The starting design was a 73-residue minibinder of three helices, modelled against Exosporium protein C from Paenibacillus. Its first two helices lay across a set of target strands and their neighbouring loops.

Target sequence: MAQLIDYNVSVPAVVTNQVAIELPLTPNKAILSQLGIFVLPQFAHNNRVQLVATFGGQGTSGIPRFLFRVFRDNQEIYYIEQGFETGYEHFGIATFQVIDINVPAGAHAYTFYVENLQPGATGQIIGPMNVSAAVYAV

Starting binder sequence: SISDAHFANLREQATQQARRALRKGYSEEDIGELLRNMLQIMVDAHEDGDVSEDQLDRYRAFLNQLYEDFKAQ

Structure prediction before any mutation:
């Protein structure tokens, strides 16, 4: 049976329009959120980390392509892309899950980034912004 | 560079993560490792041109002070 051994959250923004974080054009990226976990040595080889993230975004010119990137410490472990059309879908919410497996012992930071893949277009993260990590011994 | 509001938000996030680690009884060493990981993320952002040298210097000083404050508790 999986055992919840740690749970952490980061909630940098609770509502839409609470922030205005410009998406830099690739290969630059903007830091959105960081949160920490700690893995005791006895759980290092038999754990799962479930991350859930929600970021509200807005296209501000053209059709930006939002690339969300997730790192454990300095290692990229996940990414997804979300597009918004100018007009009808220029406000949107990206919610995604990340599963990390057998995280080594010690303190770790998960960092969530965003960047724009579309030259000539612009976008922002406007909120909400929240992430959670649930650490299970398995 | 990032906006002042964004930078302040990142500092508040780091404070909350350190405060949580202290409440959970993590050692001084483990809190230090967490903060060093967070600092390295900002170092990498500076090397990539995403934050200014001034922002990096201010963030480093902030994390060093945060560590010393929690170490004294």
């Amino acid at each position: 049976m999986a055992q919840l051994i740690d749970y952490n959250v980061s909630v940098p923004a609770v509502v839409t329009n609470q922030v205005a974080i410009e998406l830099p054009l690739t290969p630059n990226k903007a830091i959105l959120s960081q949160l920490g976990i700690f893995v005791l040595p006895q759980f290092a080889h038999n754990n799962r980390v479930q991350l859930v993230a929600t970021f509200g975004g807005q296209g501000t010119s053209g059709i930006p392509r939002f690339l969300f990137r997730v790192f454990r410490d300095n290692q990229e472990i996940y990414y997804i892309e979300q597009g918004f059309e100018t007009g009808y879908e220029h406000f949107g919410i990206a919610t995604f899950q990340v599963i990390d497996i057998n995280v080594p012992a010690g303190a770790h930071a998960y960092t969530f980034y965003v960047e724009n893949l579309q030259p000539g277009a612009t976008g922002q993260i406007i909120g909400p912004m929240n992430v959670s990590a649930a650490v299970y011994a398995v | 560079s990032i906006s002042d509001a964004h930078f302040a938000n990142l500092r508040e996030q780091a404070t909350q993560q350190a405060r949580r680690a202290l409440r959970k009884g993590y050692s001084e060493e483990d809190i230090g490792e967490l903060l060093r990981n967070m600092l390295q993320i900002m170092v990498d952002a500076h090397e990539d041109g995403d934050v200014s040298e001034d922002q990096l210097d201010r963030y480093r000083a902030f994390l060093n002070q945060l560590y010393e404050d929690f170490k004294a508790q």

Along binder helix 1, His6, Asn9, Gln13, Gln17 and Arg20 all hydrogen-bonded to the target's backbone. From helix 2, Asn37 reached target Asp73, Ile41 rested on target Ile31 and Thr111, and Asp48 formed a salt bridge with target Lys29.

All structures and shifts in binding described here were computed, not measured. In each round, changes were made to the best binder so far, called the baseline.

In round 1, following Asn9→Tyr/Gln17→Tyr/Asp48→Trp, predicted affinity decreased relative to the starting design. Gln17 had hydrogen-bonded to target Asn8 and the backbone of Val9 and Gly36, whereas the longer tyrosine reached the backbone of Ile37 and His108. Binder Tyr9 lacked the old bond to target Pro12, and Trp48 gave up the salt bridge for only a glancing contact. Any of these losses could have contributed, and the changes were dropped.

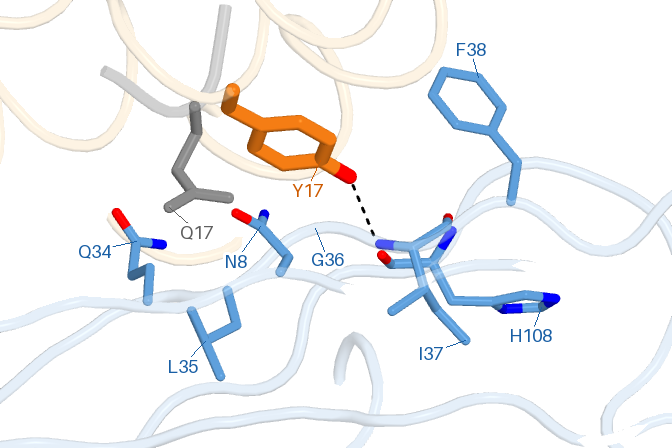
Gln17→Tyr near target Asn8, Gly36, Ile37 and His108, with the old side chain in gray, the new one in orange and target residues in blue. Dashes in these pictures mark polar contacts in a single prediction; the discussion ignores those that don't recur across predictions.

Judged against the baseline, the Ile41→Ala variant of round 2 had a far firmer predicted hold on the target. The isoleucine had pressed against target Ile31 and Thr111, which alanine only grazed. Nearby, however, binder Leu34 met target Ala109, binder Asn37 settled against target Asp73, and the backbone of binder Met38 bonded to target Gln34. The larger side chain had probably propped helix 2 away from the surface: a residue can make contacts of its own while denying them to its neighbours. Ala41 entered the baseline.

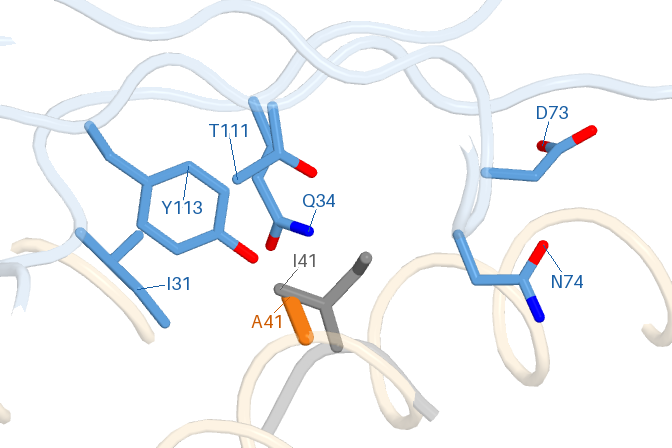
Ile41→Ala, facing target Ile31, Gln34, Thr111 and Tyr113.

The Glu33→Trp substitution in round 3 was about neutral for predicted affinity. Glutamate had touched target Ala107 and bonded to its backbone, while tryptophan found no lasting partner. Those contacts may have been worth little, or a new bond from binder Arg20 to target Asn8 may have offset them. Glu33 stayed.

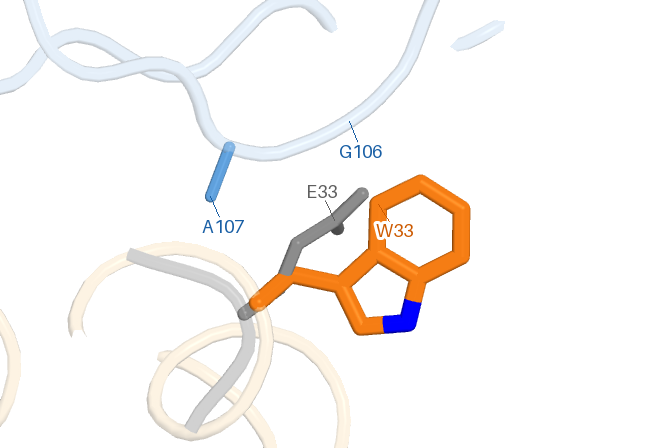
Glu33→Trp beside target Gly106 and Ala107.

In round 4, His6→Leu/Arg20→Leu/Tyr26→Phe produced far looser modelled binding than the baseline. Arg20 had formed a salt bridge with target Asp6, bonded to the backbone of Tyr7 and lain against Asn8, and leucine did none of this. Binder Leu6 could not replace histidine's bond to the backbone of target Ile31, although Phe26 kept the contact with target Phe38. The lost polar contacts were the likely cost, but this round could not apportion it. The set was discarded.

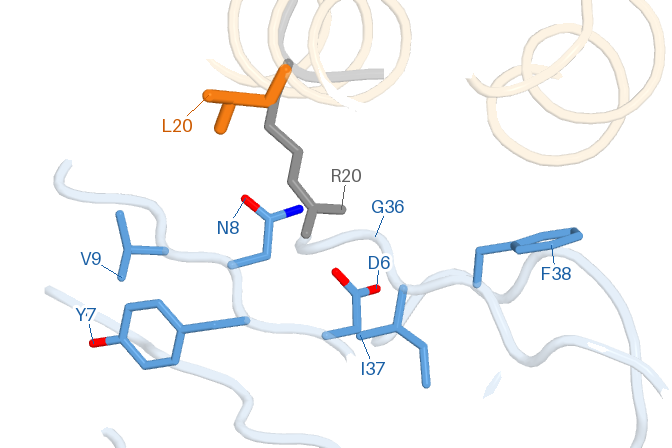
Arg20→Leu with target Asp6, Tyr7 and Asn8.

With Asn37→Lys in place in round 5, the binder was predicted to outbind the baseline. Like asparagine, lysine lay against target Asp73 and bonded to the backbone of Ala107, but it turned the neutral hydrogen bond with Asp73 into a salt bridge. Binder Leu34 also gained contact with target Gly36. Adding a complementary charge while preserving the existing fit plausibly explained the gain, and Lys37 was carried forward.

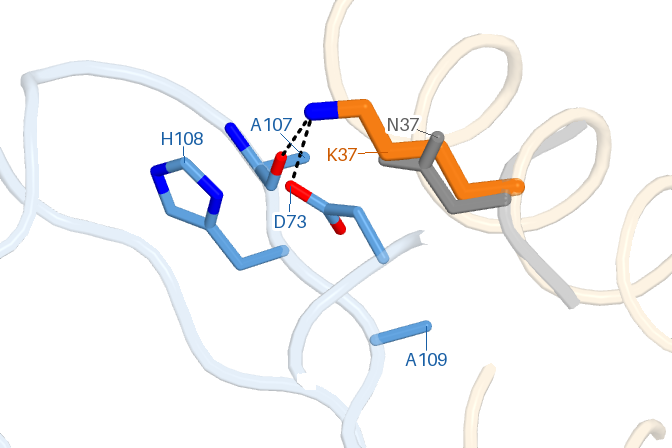
Asn37→Lys near target Asp73 and Ala107.

Following Lys37→Arg in round 6, computed affinity was maintained at about the baseline level. Arginine kept the salt bridge and the backbone bond, and additionally leaned on target His108. The shared positive charge seemed to matter more than the extra contact, and Lys37 remained.

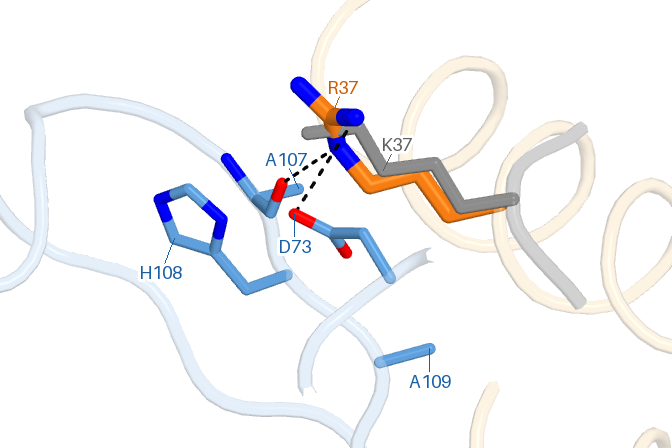
Lys37→Arg among target Asp73, Ala107 and His108.

The Arg20→His variant of round 7 had a predicted hold neither firmer nor looser than the baseline's. Histidine replaced the salt bridge to target Asp6 with a hydrogen bond and stayed against Asn8, though the bond to the Tyr7 backbone went. A full positive charge was apparently dispensable here when a polar link to Asp6 survived. The baseline kept Arg20.

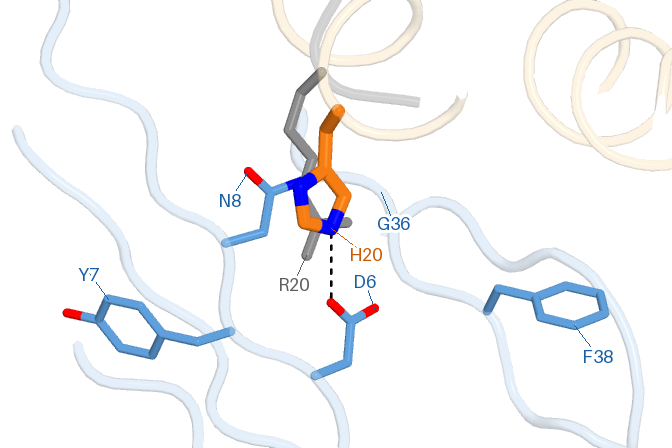
Arg20→His alongside target Asp6, Tyr7 and Asn8.

In round 8, the Gln17→Phe substitution reduced predicted affinity for the target. The ring rested on target Gly36 but had no donor or acceptor to reproduce glutamine's bonds to Asn8 and the backbone. One helical turn away, binder Gln13 also lost contacts with target Pro12, Leu32 and Ser33. Exposed backbone groups are costly to cover without a polar partner, which may explain the result. The change was not kept.

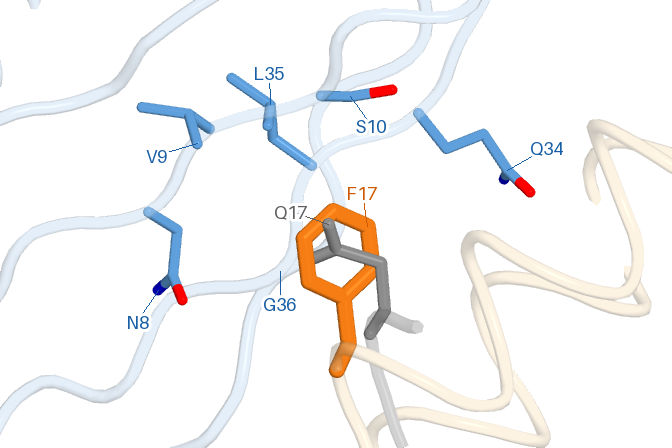
Gln17→Phe near target Asn8, Val9, Leu35 and Gly36.

Gln13→Lys/Leu34→Tyr/Asp50→Asn, in round 9, produced far looser predicted binding than the baseline. Gln13 had bonded to the backbone of target Leu32 and Gln34, and lysine turned instead toward Asn8, Val9 and Ser10. Binder Asn9 and Gln17 lost backbone bonds as well. Meanwhile Tyr34 spread over more of the target, and Asn50 retained the bond to the backbone of target Lys29. Disruption along helix 1 was a reasonable reading, though crowding by the tyrosine could not be excluded. None of the changes was retained.

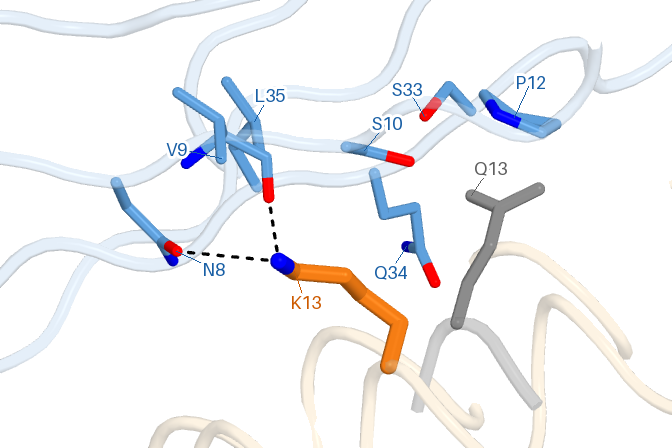
Gln13→Lys amid target Asn8, Val9, Ser10, Pro12 and Gln34.

With His6→Leu/Lys37→Arg/Met42→Leu in round 10, the binder was predicted to underperform the baseline by a wide margin. Arg37 and Leu42 preserved their predecessors' contacts. Leu6 lost the bond to the backbone of target Ile31, and binder Asn9 and Gln13 lost theirs to target Pro12 and Leu32. Since Arg37 alone had been neutral, suspicion fell on the leucines or on the combination. The baseline stood.

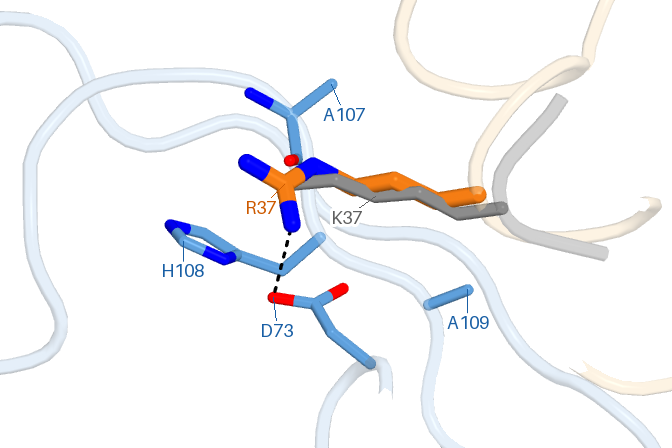
Lys37→Arg, one of this round's changes, beside target Asp73 and Ala107.

In round 11, following Arg20→Ser/Leu34→Ser/Met38→Asn, predicted affinity fell far below the baseline. Ser20 bonded to target Asn8 but no longer reached Asp6, and Ser34 gave up leucine's packing against target Gly36 and Ala109. Asn38 still touched target Gln34, without the earlier backbone bond. Shortening side chains on both helices probably left the interface poorly filled, and the variant was set aside.

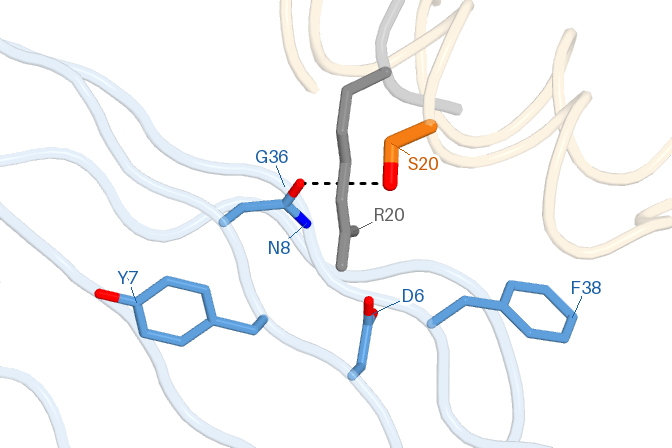
Arg20→Ser opposite target Asp6, Tyr7 and Asn8.

Round 12 tried His6→Leu alone, and its modelled hold was looser than the baseline's. Leucine still lay against target Ile21 and Leu32 but could not bond to the Ile31 backbone, and binder Gln13 shifted from target Pro12 and Leu32 toward Ser10. Histidine's bond may therefore have helped to position helix 1. This isolated a cost that probably contributed to rounds 4 and 10, without accounting for their full size. His6 stayed.

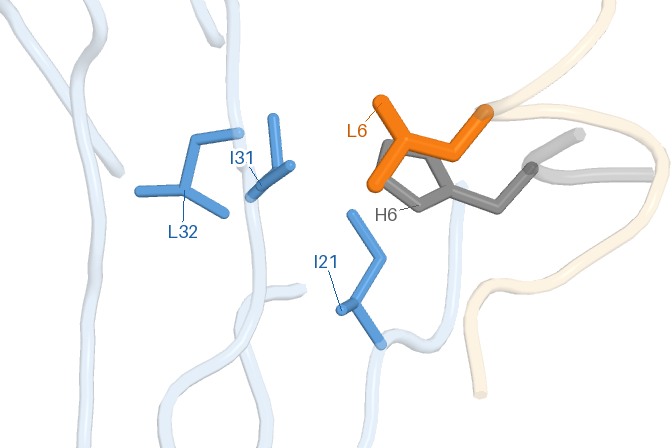
His6→Leu next to target Ile21, Ile31 and Leu32.

The Tyr26→His substitution of round 13 was roughly neutral with respect to computed affinity. Either ring in this binder loop rested on target Phe38, so the smaller one seemed sufficient. Binder Lys24 gained a salt bridge to target Asp6 with no evident net benefit, and Tyr26 was retained.

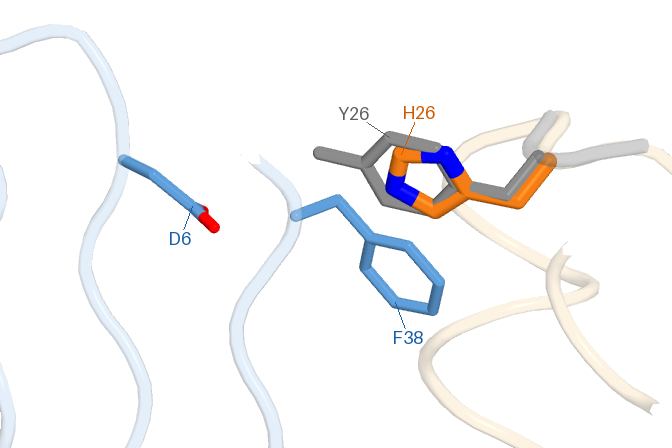
Tyr26→His with target Asp6 and Phe38.

In round 14, Gln17→Asn/Arg20→His/Asp50→Met produced tighter predicted binding than the baseline. Asn17, a shorter amide, kept the bonds to target Asn8 and the Gly36 backbone and exchanged the backbone of Val9 for that of Gln34. His20 hydrogen-bonded to target Asp6 and the Tyr7 backbone. Met50 gave up a bond to the backbone of target Lys29 but added nonpolar contact with Pro24 while staying on Asn28. His20 alone had been neutral, so the gain presumably arose from the other changes or from the combination. All three entered the baseline.

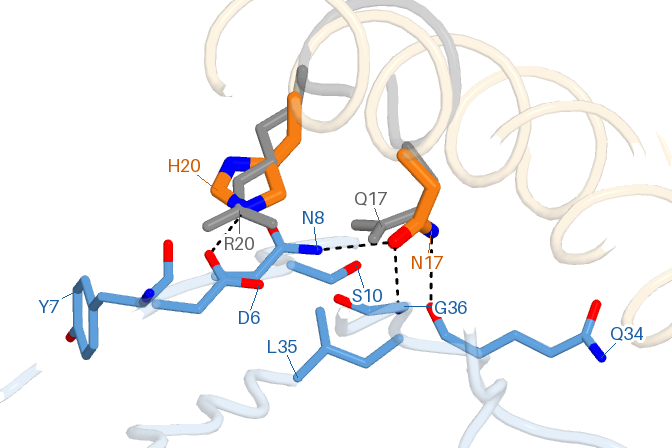
Gln17→Asn/Arg20→His across from target Asp6, Tyr7, Asn8, Gln34 and Gly36.

With Lys37→Arg placed on this new baseline in round 15, the binder appeared to match it in predicted affinity. Arginine again kept the salt bridge to target Asp73 and added contact with His108, while binder His20 lost its bond to target Tyr7. As in round 6, the two cations looked interchangeable, and lysine stayed.

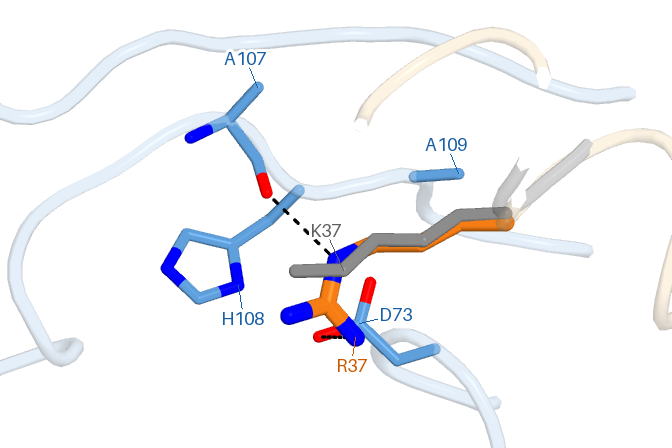
Lys37→Arg near target Asp73, Ala107, His108 and Ala109.

Following Lys24→Met in round 16, predicted affinity held about level with the baseline. Methionine preserved the contact with target Asp6 but not lysine's bond to the Ile5 backbone, and binder His20 again let go of target Tyr7. These bonds toward the end of helix 1 seemed to contribute little. The change was not adopted.

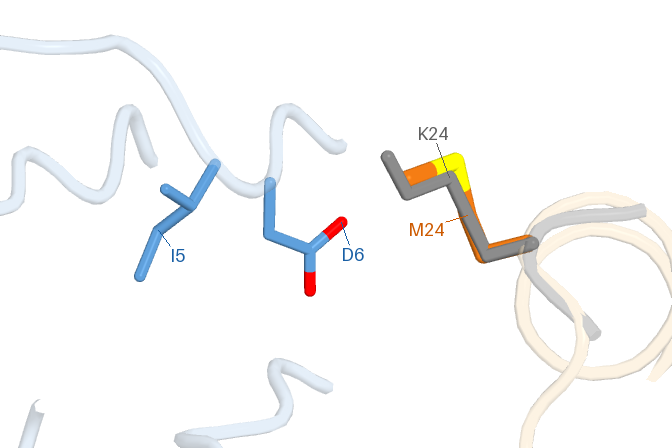
Lys24→Met beside target Ile5 and Asp6.

Judged against the baseline, the Asn17→Leu variant of round 17 had a looser predicted hold. Leucine touched target Gly36 but made none of asparagine's hydrogen bonds. The two residues are similar in size and no contacts changed elsewhere, so this pointed to the missing amide more cleanly than the bulky phenylalanine had. Asn17 remained.

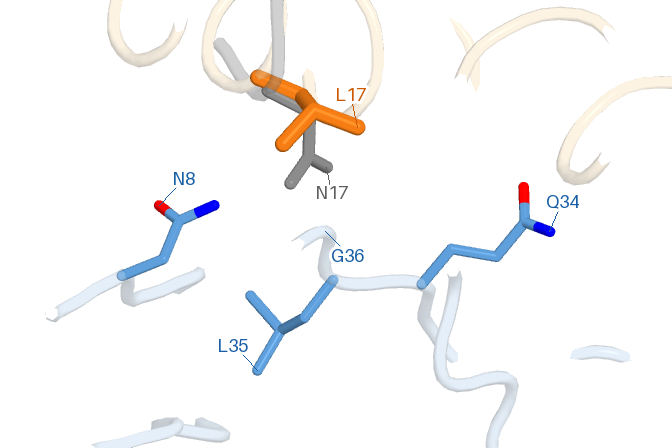
Asn17→Leu facing target Asn8, Gln34, Leu35 and Gly36.

In round 18, the Phe62→His substitution left predicted affinity essentially unchanged. Neither residue at this helix 3 position made sustained contact with the target, consistent with a site outside the interface. Phe62 was kept.

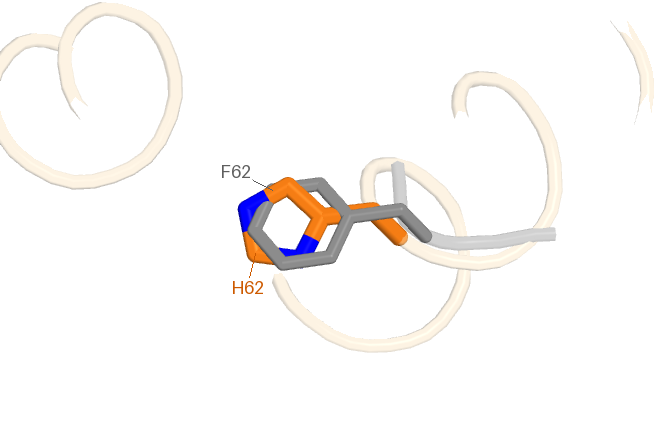
Phe62→His, with no target residue near enough to be drawn.

The best design overall was the one from round 14, carrying Gln17→Asn/Arg20→His/Asn37→Lys/Ile41→Ala/Asp50→Met. It was predicted to bind far better than the starting design, and its interface was modelled with confidence.

Final binder sequence: SISDAHFANLREQATQNARHALRKGYSEEDIGELLRKMLQAMVDAHEDGMVSEDQLDRYRAFLNQLYEDFKAQ

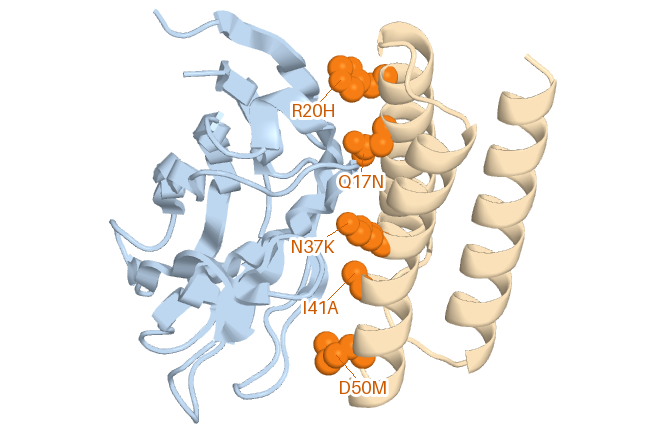
The whole final complex, with the target in pale blue, the binder in pale orange and side chains that differ from the start as orange spheres.

For this target, the predictions favored a polar face on binder helix 1 that hydrogen-bonded to exposed target backbone. That meant histidine at position 6 and an amide at 17, with Asn9 and Gln13 continuing the row, although those two were never changed alone. Position 20 was served by arginine or histidine, either of which could reach target Asp6. On helix 2, the predictions favored a small residue at 41 and a positive charge at 37, opposite target Asp73. Binder Leu34 and Met38 supplied packing, as did Met50 in the loop, but their separate contributions were not isolated. Binder positions 24, 26, 33 and 62 tolerated the single changes tried without gaining from them.

The predictions disfavored leucine at 6 and leucine or an aromatic ring at 17, and they strongly disfavored the combinations that cut position 20 off from target Asp6 or replaced Gln13. The main trade to avoid was giving up hydrogen bonds from positions 6 through 20 of helix 1 in return for hydrophobic contact.